# A minibinder against a YbjN domain-containing protein

Our target was a YbjN domain-containing protein from Oscillatoriales. The site was a stretch of its beta strands and neighbouring loops, mixing hydrophobic, polar and acidic side chains.

The target sequence: MDLKFYSHSIFATLATTILSLIVVPEMSLATPVKTPLLQRESSQVNFRGQTPSATEAGAEYIVYMQDKNDQVRGLVYIQNSDIGACFQGNYQSATRQIENLTYAYPVMGDEEVKGWEMNVSNQSLDVEDYSHTFTANQISEGAQDWFNHCVELFN

We began with this 92-residue minibinder: EKIEIEARDNFGEDYGVEGYIENAKLEKLDDETYELSFTPKKEARKAFIRLYDKNNKLLALEWIPAKGKDKVSIVFKNVKKVVKVDIILILA

Here is the predicted structure of the unmutated complex.
């Protein structure tokens, strides 16, 4: 597994995580932690996952903010791993698909993040793949931190 | 032009590449376009794909529906000099 997202360990804020090799400032635990949510009156945050537990190792989760025009920004990730990416796209209520996706992921250079790159997807994300819903306090702090970064990245 | 193909699942089991997929092929369609295809050997909802160059730089990633499919196929555009593919089956 060559992609080393520091997603779980560092974003669990637990700087403690098993993969807590995130020494990069952008994902640094030294970044001031702030209120977990951007307060946008016209936006809604959705927390969904593959399994009934919000933190099952290996399970896939999605967290996304949806504005009044059905534009979405968020994070899709696999719990307890470095697998995941930020995304933006458009939610289609008729099909429950997130379309027009762009993924963003860290660029690793010398065992550290050098920046972020993006690729446009020709696929969609089916929100029904994540049939269980959660609240913000049920997902890990690392996932919350990663999600907040994803929202800022696509602003 | 040797292409390295790896495969595993999201839960960390290791059945080797041939335990997860068969008939895997990465075809270069032009200098910036590749088509990946393979047949999953385990029931999967999705496949998570990552493409890398010779320096282990991540070039692209993608989630692909796999439920109910005998063959998974996807075109990656705007990628150059792919030498490795990493496939993770997201199991049901």
């Amino acid at each position: 597994m060559d992609l080393k997202f520091y997603s779980h360990s560092i974003f669990a804020t637990l700087a403690t995580t098993i993969l807590s090799l995130i020494v990069v400032p952008e994902m640094s635990l030294a970044t001031p932690v702030k209120t977990p949510l951007l307060q946008r009156e016209s936006s809604q945050v959705n927390f969904r996952g593959q399994t009934p537990s919000a933190t099952e190792a290996g399970a896939e989760y999605i967290v996304y903010m949806q504005d009044k025009n059905d534009q979405v920004r968020g994070l899709v990730y696999i719990q307890n791993s470095d697998i995941g990416a930020c995304f933006q796209g458009n939610y289609q209520s008729a099909t429950r698909q997130i379309e027009n996706l762009t993924y963003a992921y860290p660029v690793m250079g010398d065992e550290e993040v050098k920046g972020w790159e993006m690729n446009v997807s020709n696929q969609s994300l089916d929100v029904e793949d994540y049939s269980h819903t959660f609240t913000a306090n049920q997902i890990s702090e690392g996932a919350q931190d990663w999600f907040n970064h994803c929202v800022e990245l696509f602003n | 032009e040797k292409i390295e193909i790896e495969a595993r699942d999201n839960f960390g089991e290791d059945y080797g590449v041939e335990g997860y997929i068969e008939n895997a092929k990465l075809e270069k369609l032009d200098d910036e376009t590749y088509e990946l295809s393979f047949t999953p050997k385990k029931e999967a909802r999705k496949a998570f794909i990552r493409l890398y160059d010779k320096n282990n730089k991540l070039l692209a990633l993608e989630w692909i529906p796999a439920k109910g499919k005998d063959k998974v196929s996807i075109v990656f555009k705007n990628v150059k000099k792919v030498v490795k593919v990493d496939i993770i089956l997201i199991l049901a």

Every structure and binding outcome here came from computation, not experiment. Each step made substitutions in the binder and was compared with the current lead, initially the starting design.

## The binder's sheet

We started with Ile88Leu, in a strand where the isoleucine rested against target Ile83. The sequence containing it was predicted to bind much more loosely. Leucine only grazed target Ile78 and Ile83, suggesting that shape mattered here as well as hydrophobicity.

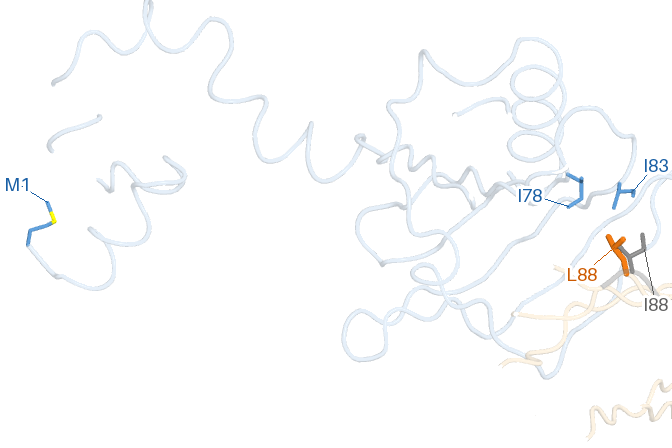
Ile88Leu beside target Ile78 and Ile83, with the old side chain gray, the new one orange and target residues blue. Here and below, any dashes link polar atoms that lie close in one sampled model; a bond that most other predictions lack is treated as absent in the text.

Next came Glu62Asp. The glutamate hydrogen-bonded to target Ser121 and lay against both it and Gln123. This variant was computed to bind about equally well, and the lead stayed. Aspartate kept the serine bond, although both it and binder Ile74 lacked contact with Gln123. Apparently the shorter acid sufficed.

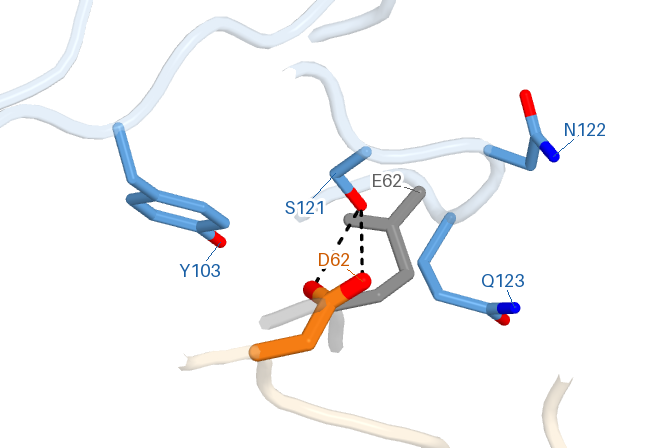
Glu62Asp with target Ser121, Asn122 and Gln123.

Tyr52Asn changed a strand residue with no consistent target contact. Modelled in the complex, it seemed a far weaker binder. Asparagine made no lasting contact either, but the binder moved, and its Leu59 lost a backbone hydrogen bond to target Tyr105. The ring may have supported the interface indirectly.

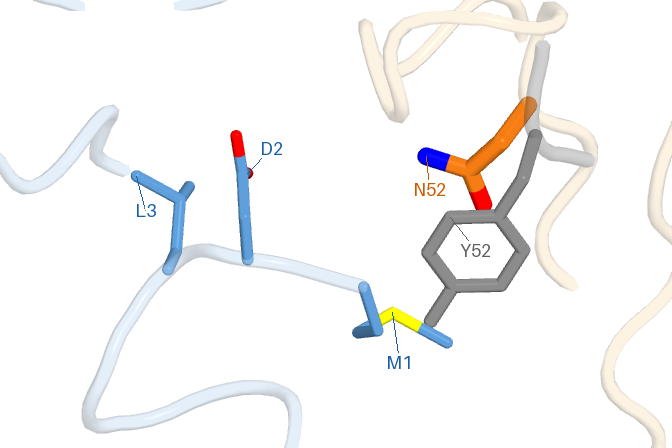
Tyr52Asn with target Met1, Asp2 and Leu3.

## Charged and polar contacts

Lys46Ala/Leu91Met altered a lysine that formed a salt bridge with target Glu60 and a hydrogen bond with Tyr130, and a loop leucine whose backbone bonded to target Gln50. Here was what the pair did: it sharply lowered predicted affinity. Those bonds vanished, the new side chains merely brushed the target, and the binder repositioned. Losing a positive charge beside an acid was a plausible cause, but neither substitution was tried alone.

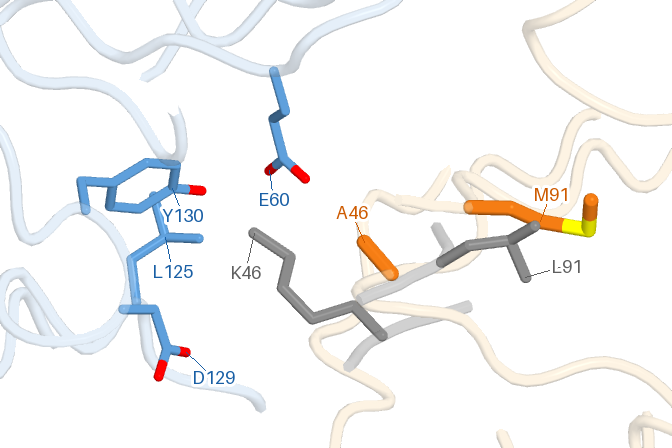
The Lys46Ala/Leu91Met variant with target Glu60, Leu125, Asp129 and Tyr130.

Ile74Gln replaced a strand residue that leaned on target Gln123. In the model, this was a strongly affinity-reducing change. Glutamine gained a hydrogen bond to Gln123, yet the binder shifted and its Trp63 lost one to target Glu60. The new bond seemingly could not make up for the disturbed fit.

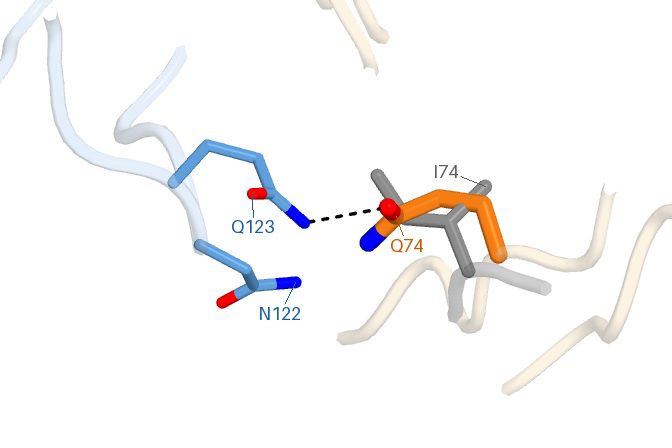
Ile74Gln with target Asn122 and Gln123.

Arg45Asp reversed a charge. The arginine bridged to target Glu60 and Asp129, bonded to the latter's backbone, and touched target Gln50. The computation suggested a much less potent binder. Aspartate held no stable contact, and the binder moved, its Lys46 now pairing with Asp129. An acid facing acids was probably repelled.

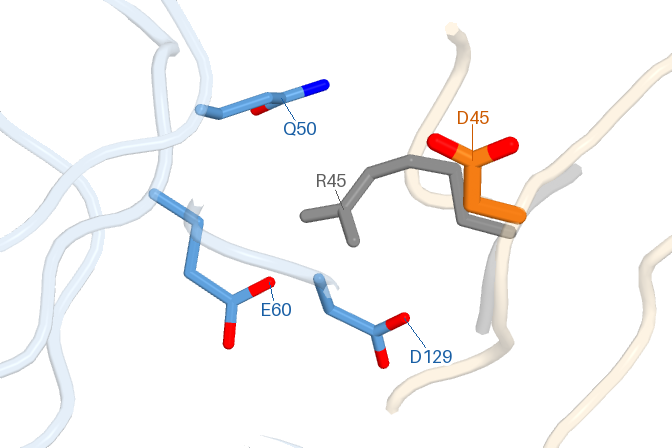
Arg45Asp with target Gln50, Glu60 and Asp129.

Arg50Ala trimmed an arginine that only skimmed target Ile83. This sequence was expected to bind far more loosely. Alanine had no persistent contact, the bond from binder Leu59 to target Tyr105 disappeared, and binder Leu61 left target Ala85. The long side chain perhaps helped seat the neighbouring strand.

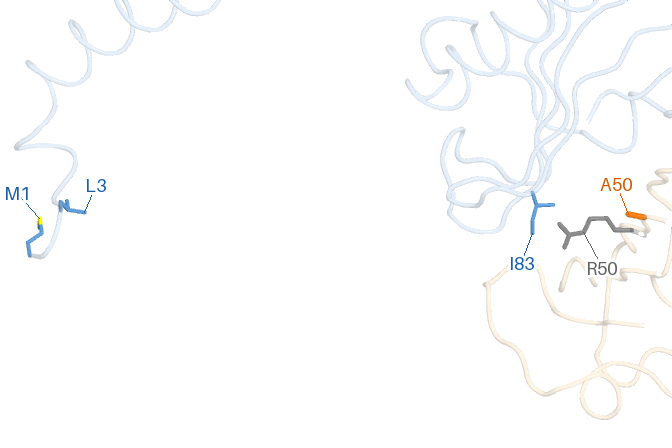
Arg50Ala with target Met1, Leu3 and Ile83.

## Around target Tyr105

Leu58Lys/Val75Leu changed a loop leucine lying against target Tyr105 and a strand valine just reaching target Asn122. Against the current lead, this was a much weaker predicted binder. No reliable binding arrangement emerged, so there were no contacts to explain it. Either the added charge or the loss of a strand-favoring valine could have been responsible.

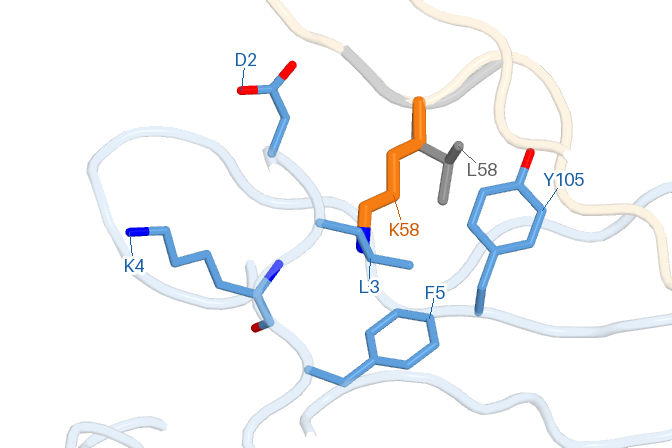
Leu58Lys, laid onto the earlier design's pose, with target Phe5 and Tyr105.

Tyr52Phe returned to the tyrosine that had no regular target partner. In the modelled complex it appeared a weaker binder, though less drastically than with asparagine. Phenylalanine also stayed out of steady contact, and binder Leu59 again lost its bond to target Tyr105. Together, these variants suggested that both ring and hydroxyl contributed indirectly.

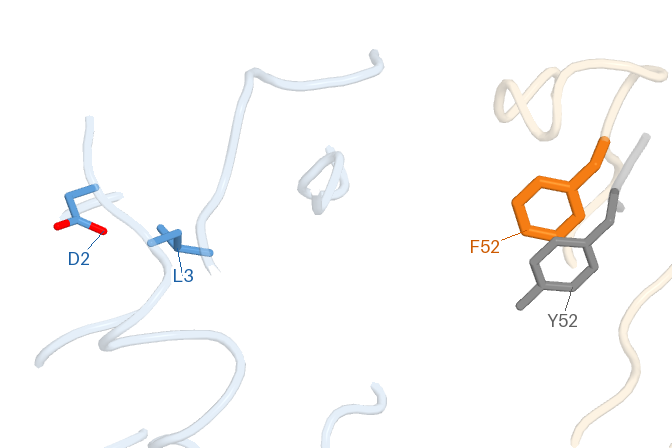
Tyr52Phe with target Asp2 and Leu3.

## The loops near target Gln50

Ala92Pro changed the binder's terminal residue, which lightly touched target Gln50. It raised predicted affinity and became the current lead. Proline touched Gln50 just as lightly, so contacts did not explain the gain. Its ring may have stiffened the chain end.

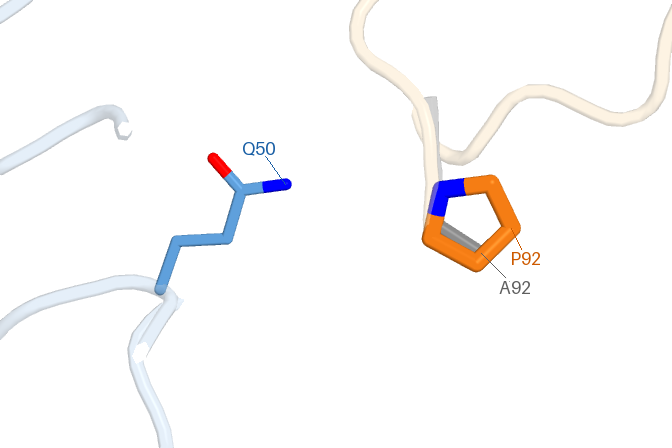
Ala92Pro with target Gln50.

On that background, Phe11Leu replaced a loop ring resting on target Gly58 and Ala59. The change was modelled as affinity-reducing. Leucine scarcely reached Gly58, the binder shifted, and its Trp63 lost the hydrogen bond to target Glu60. A broad ring probably covered these small residues better.

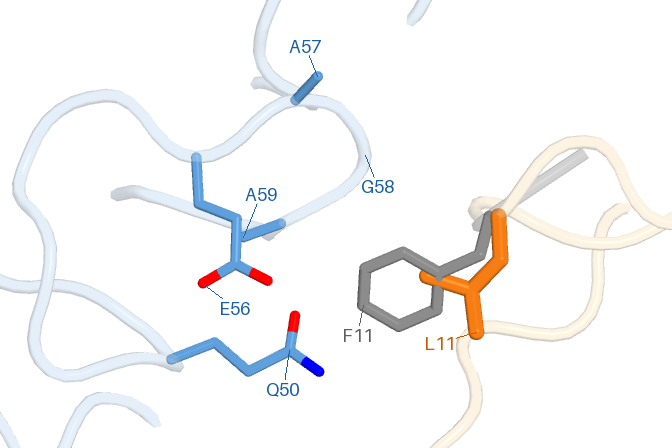
Phe11Leu with target Gln50, Ala57, Gly58 and Ala59.

Next door, Asn10Asp altered an amide that hydrogen-bonded to target Gln50 and the backbone of Gly58. The prediction pointed to a far less potent binder. The complex could not be placed with confidence. Aspartate has a similar shape but is charged and lacks a side-chain hydrogen-bond donor, which may have mattered.

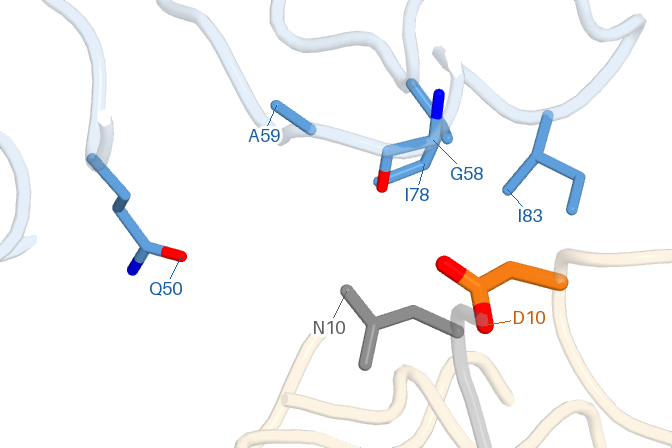
Asn10Asp with target Gln50, Gly58 and Ala59.

## The strands and their flanking loops

Ile64Val shortened a strand residue that sat against target Gln123. The sequence containing it was predicted to bind more tightly and took over as lead, retaining Pro92. Valine made only glancing contact with Gln123, but the binder resettled and its Trp63 reached target Leu125. Less bulk may have allowed that seating.

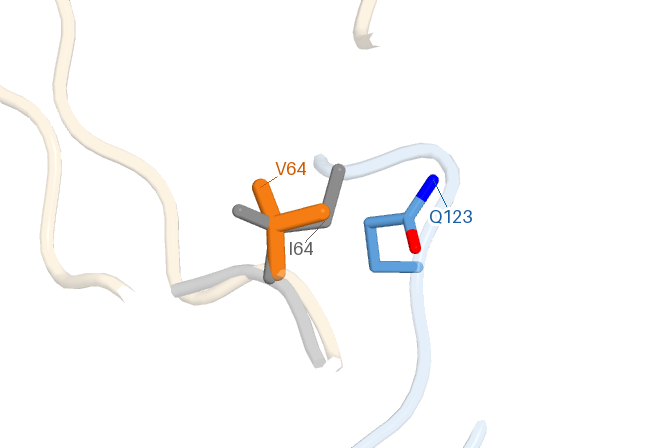
Ile64Val with target Gln123.

Asn10Leu revisited the asparagine bonded to target Gln50 and Gly58. This variant was computed to be a far weaker binder. Again no dependable complex emerged. With both an acid and a hydrophobe faring poorly, the neutral amide's hydrogen bonding looked like the requirement.

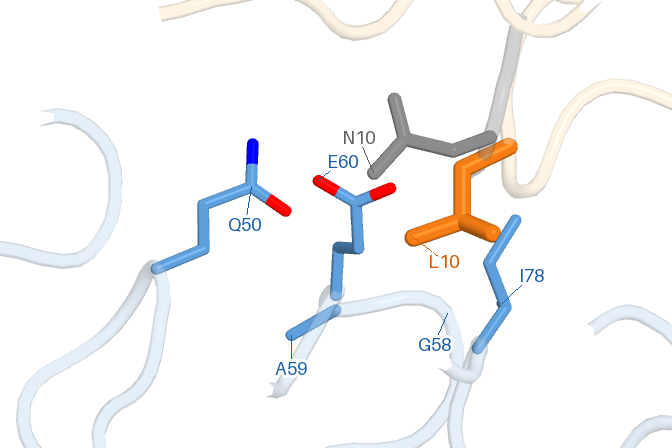
Asn10Leu, laid onto the earlier design's pose, with target Gln50, Gly58 and Ile78.

Leu58Phe/Val75Thr changed the leucine on target Tyr105 and the valine, whose backbone by now bonded to target Asn122. Modelled with the target, it seemed a stronger binder and became the lead. Phenylalanine spanned target Tyr105 and Glu117, while threonine kept the backbone bond. The binder shifted: its Arg50 bonded to Tyr105 and its Arg45 bridged to target Glu60, though its Asn10 and Phe11 let go of target Gln50. A wider ring and a preserved beta branch could each have helped, but their effects were not separated.

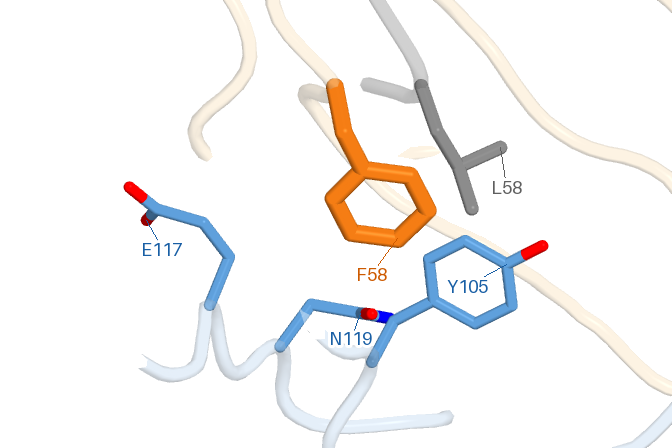
Leu58Phe with target Tyr105, Glu117 and Asn119.

## What the target wants

The overall best design carried Leu58Phe/Ile64Val/Val75Thr/Ala92Pro. It was predicted to bind far better than the start, with a confidently modelled interface.

Its sequence: EKIEIEARDNFGEDYGVEGYIENAKLEKLDDETYELSFTPKKEARKAFIRLYDKNNKFLALEWVPAKGKDKVSITFKNVKKVVKVDIILILP

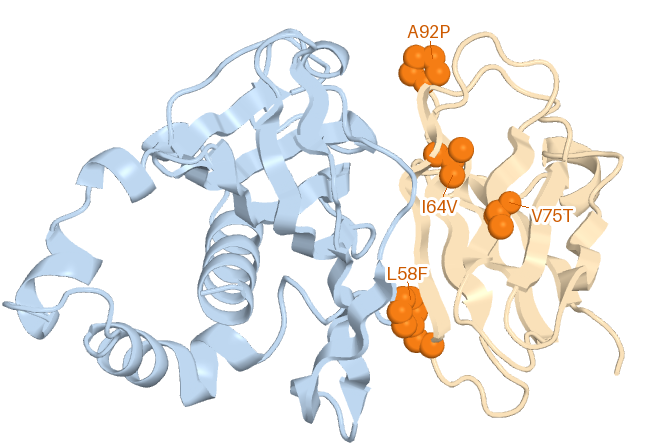
The whole final complex, with the target pale blue, the binder pale orange and side chains differing from the start as orange spheres.

The predictions favored a hydrophobic centre. Binder Leu61 covered target Ala85, Tyr103 and Tyr105, and binder Trp63 covered target Val76, Ile78, Ile83 and Tyr103, although neither position was varied. Backbone hydrogen bonds from binder Leu61 and Thr75 to target Asn119 and Asn122 secured the edge.

Around that centre, they favored positive charge at binder positions 45 and 46, facing target Glu60 and Asp129, with the clearer evidence at 45. Near target Gly58, they preferred asparagine at binder position 10 and an aromatic ring at 11. Elsewhere on the binder, they favored isoleucine at 74 and 88, the smaller valine at 64, proline at 92, and phenylalanine at 58 together with threonine at 75. Position 62 accepted either acid.

The models argued against placing an acid opposite the target's acidic patch, replacing the binder's Asn10 amide, or trading its Ile74 packing for a hydrogen bond. They also favored keeping binder Arg50 and Tyr52, which appeared to matter even when they made little direct contact.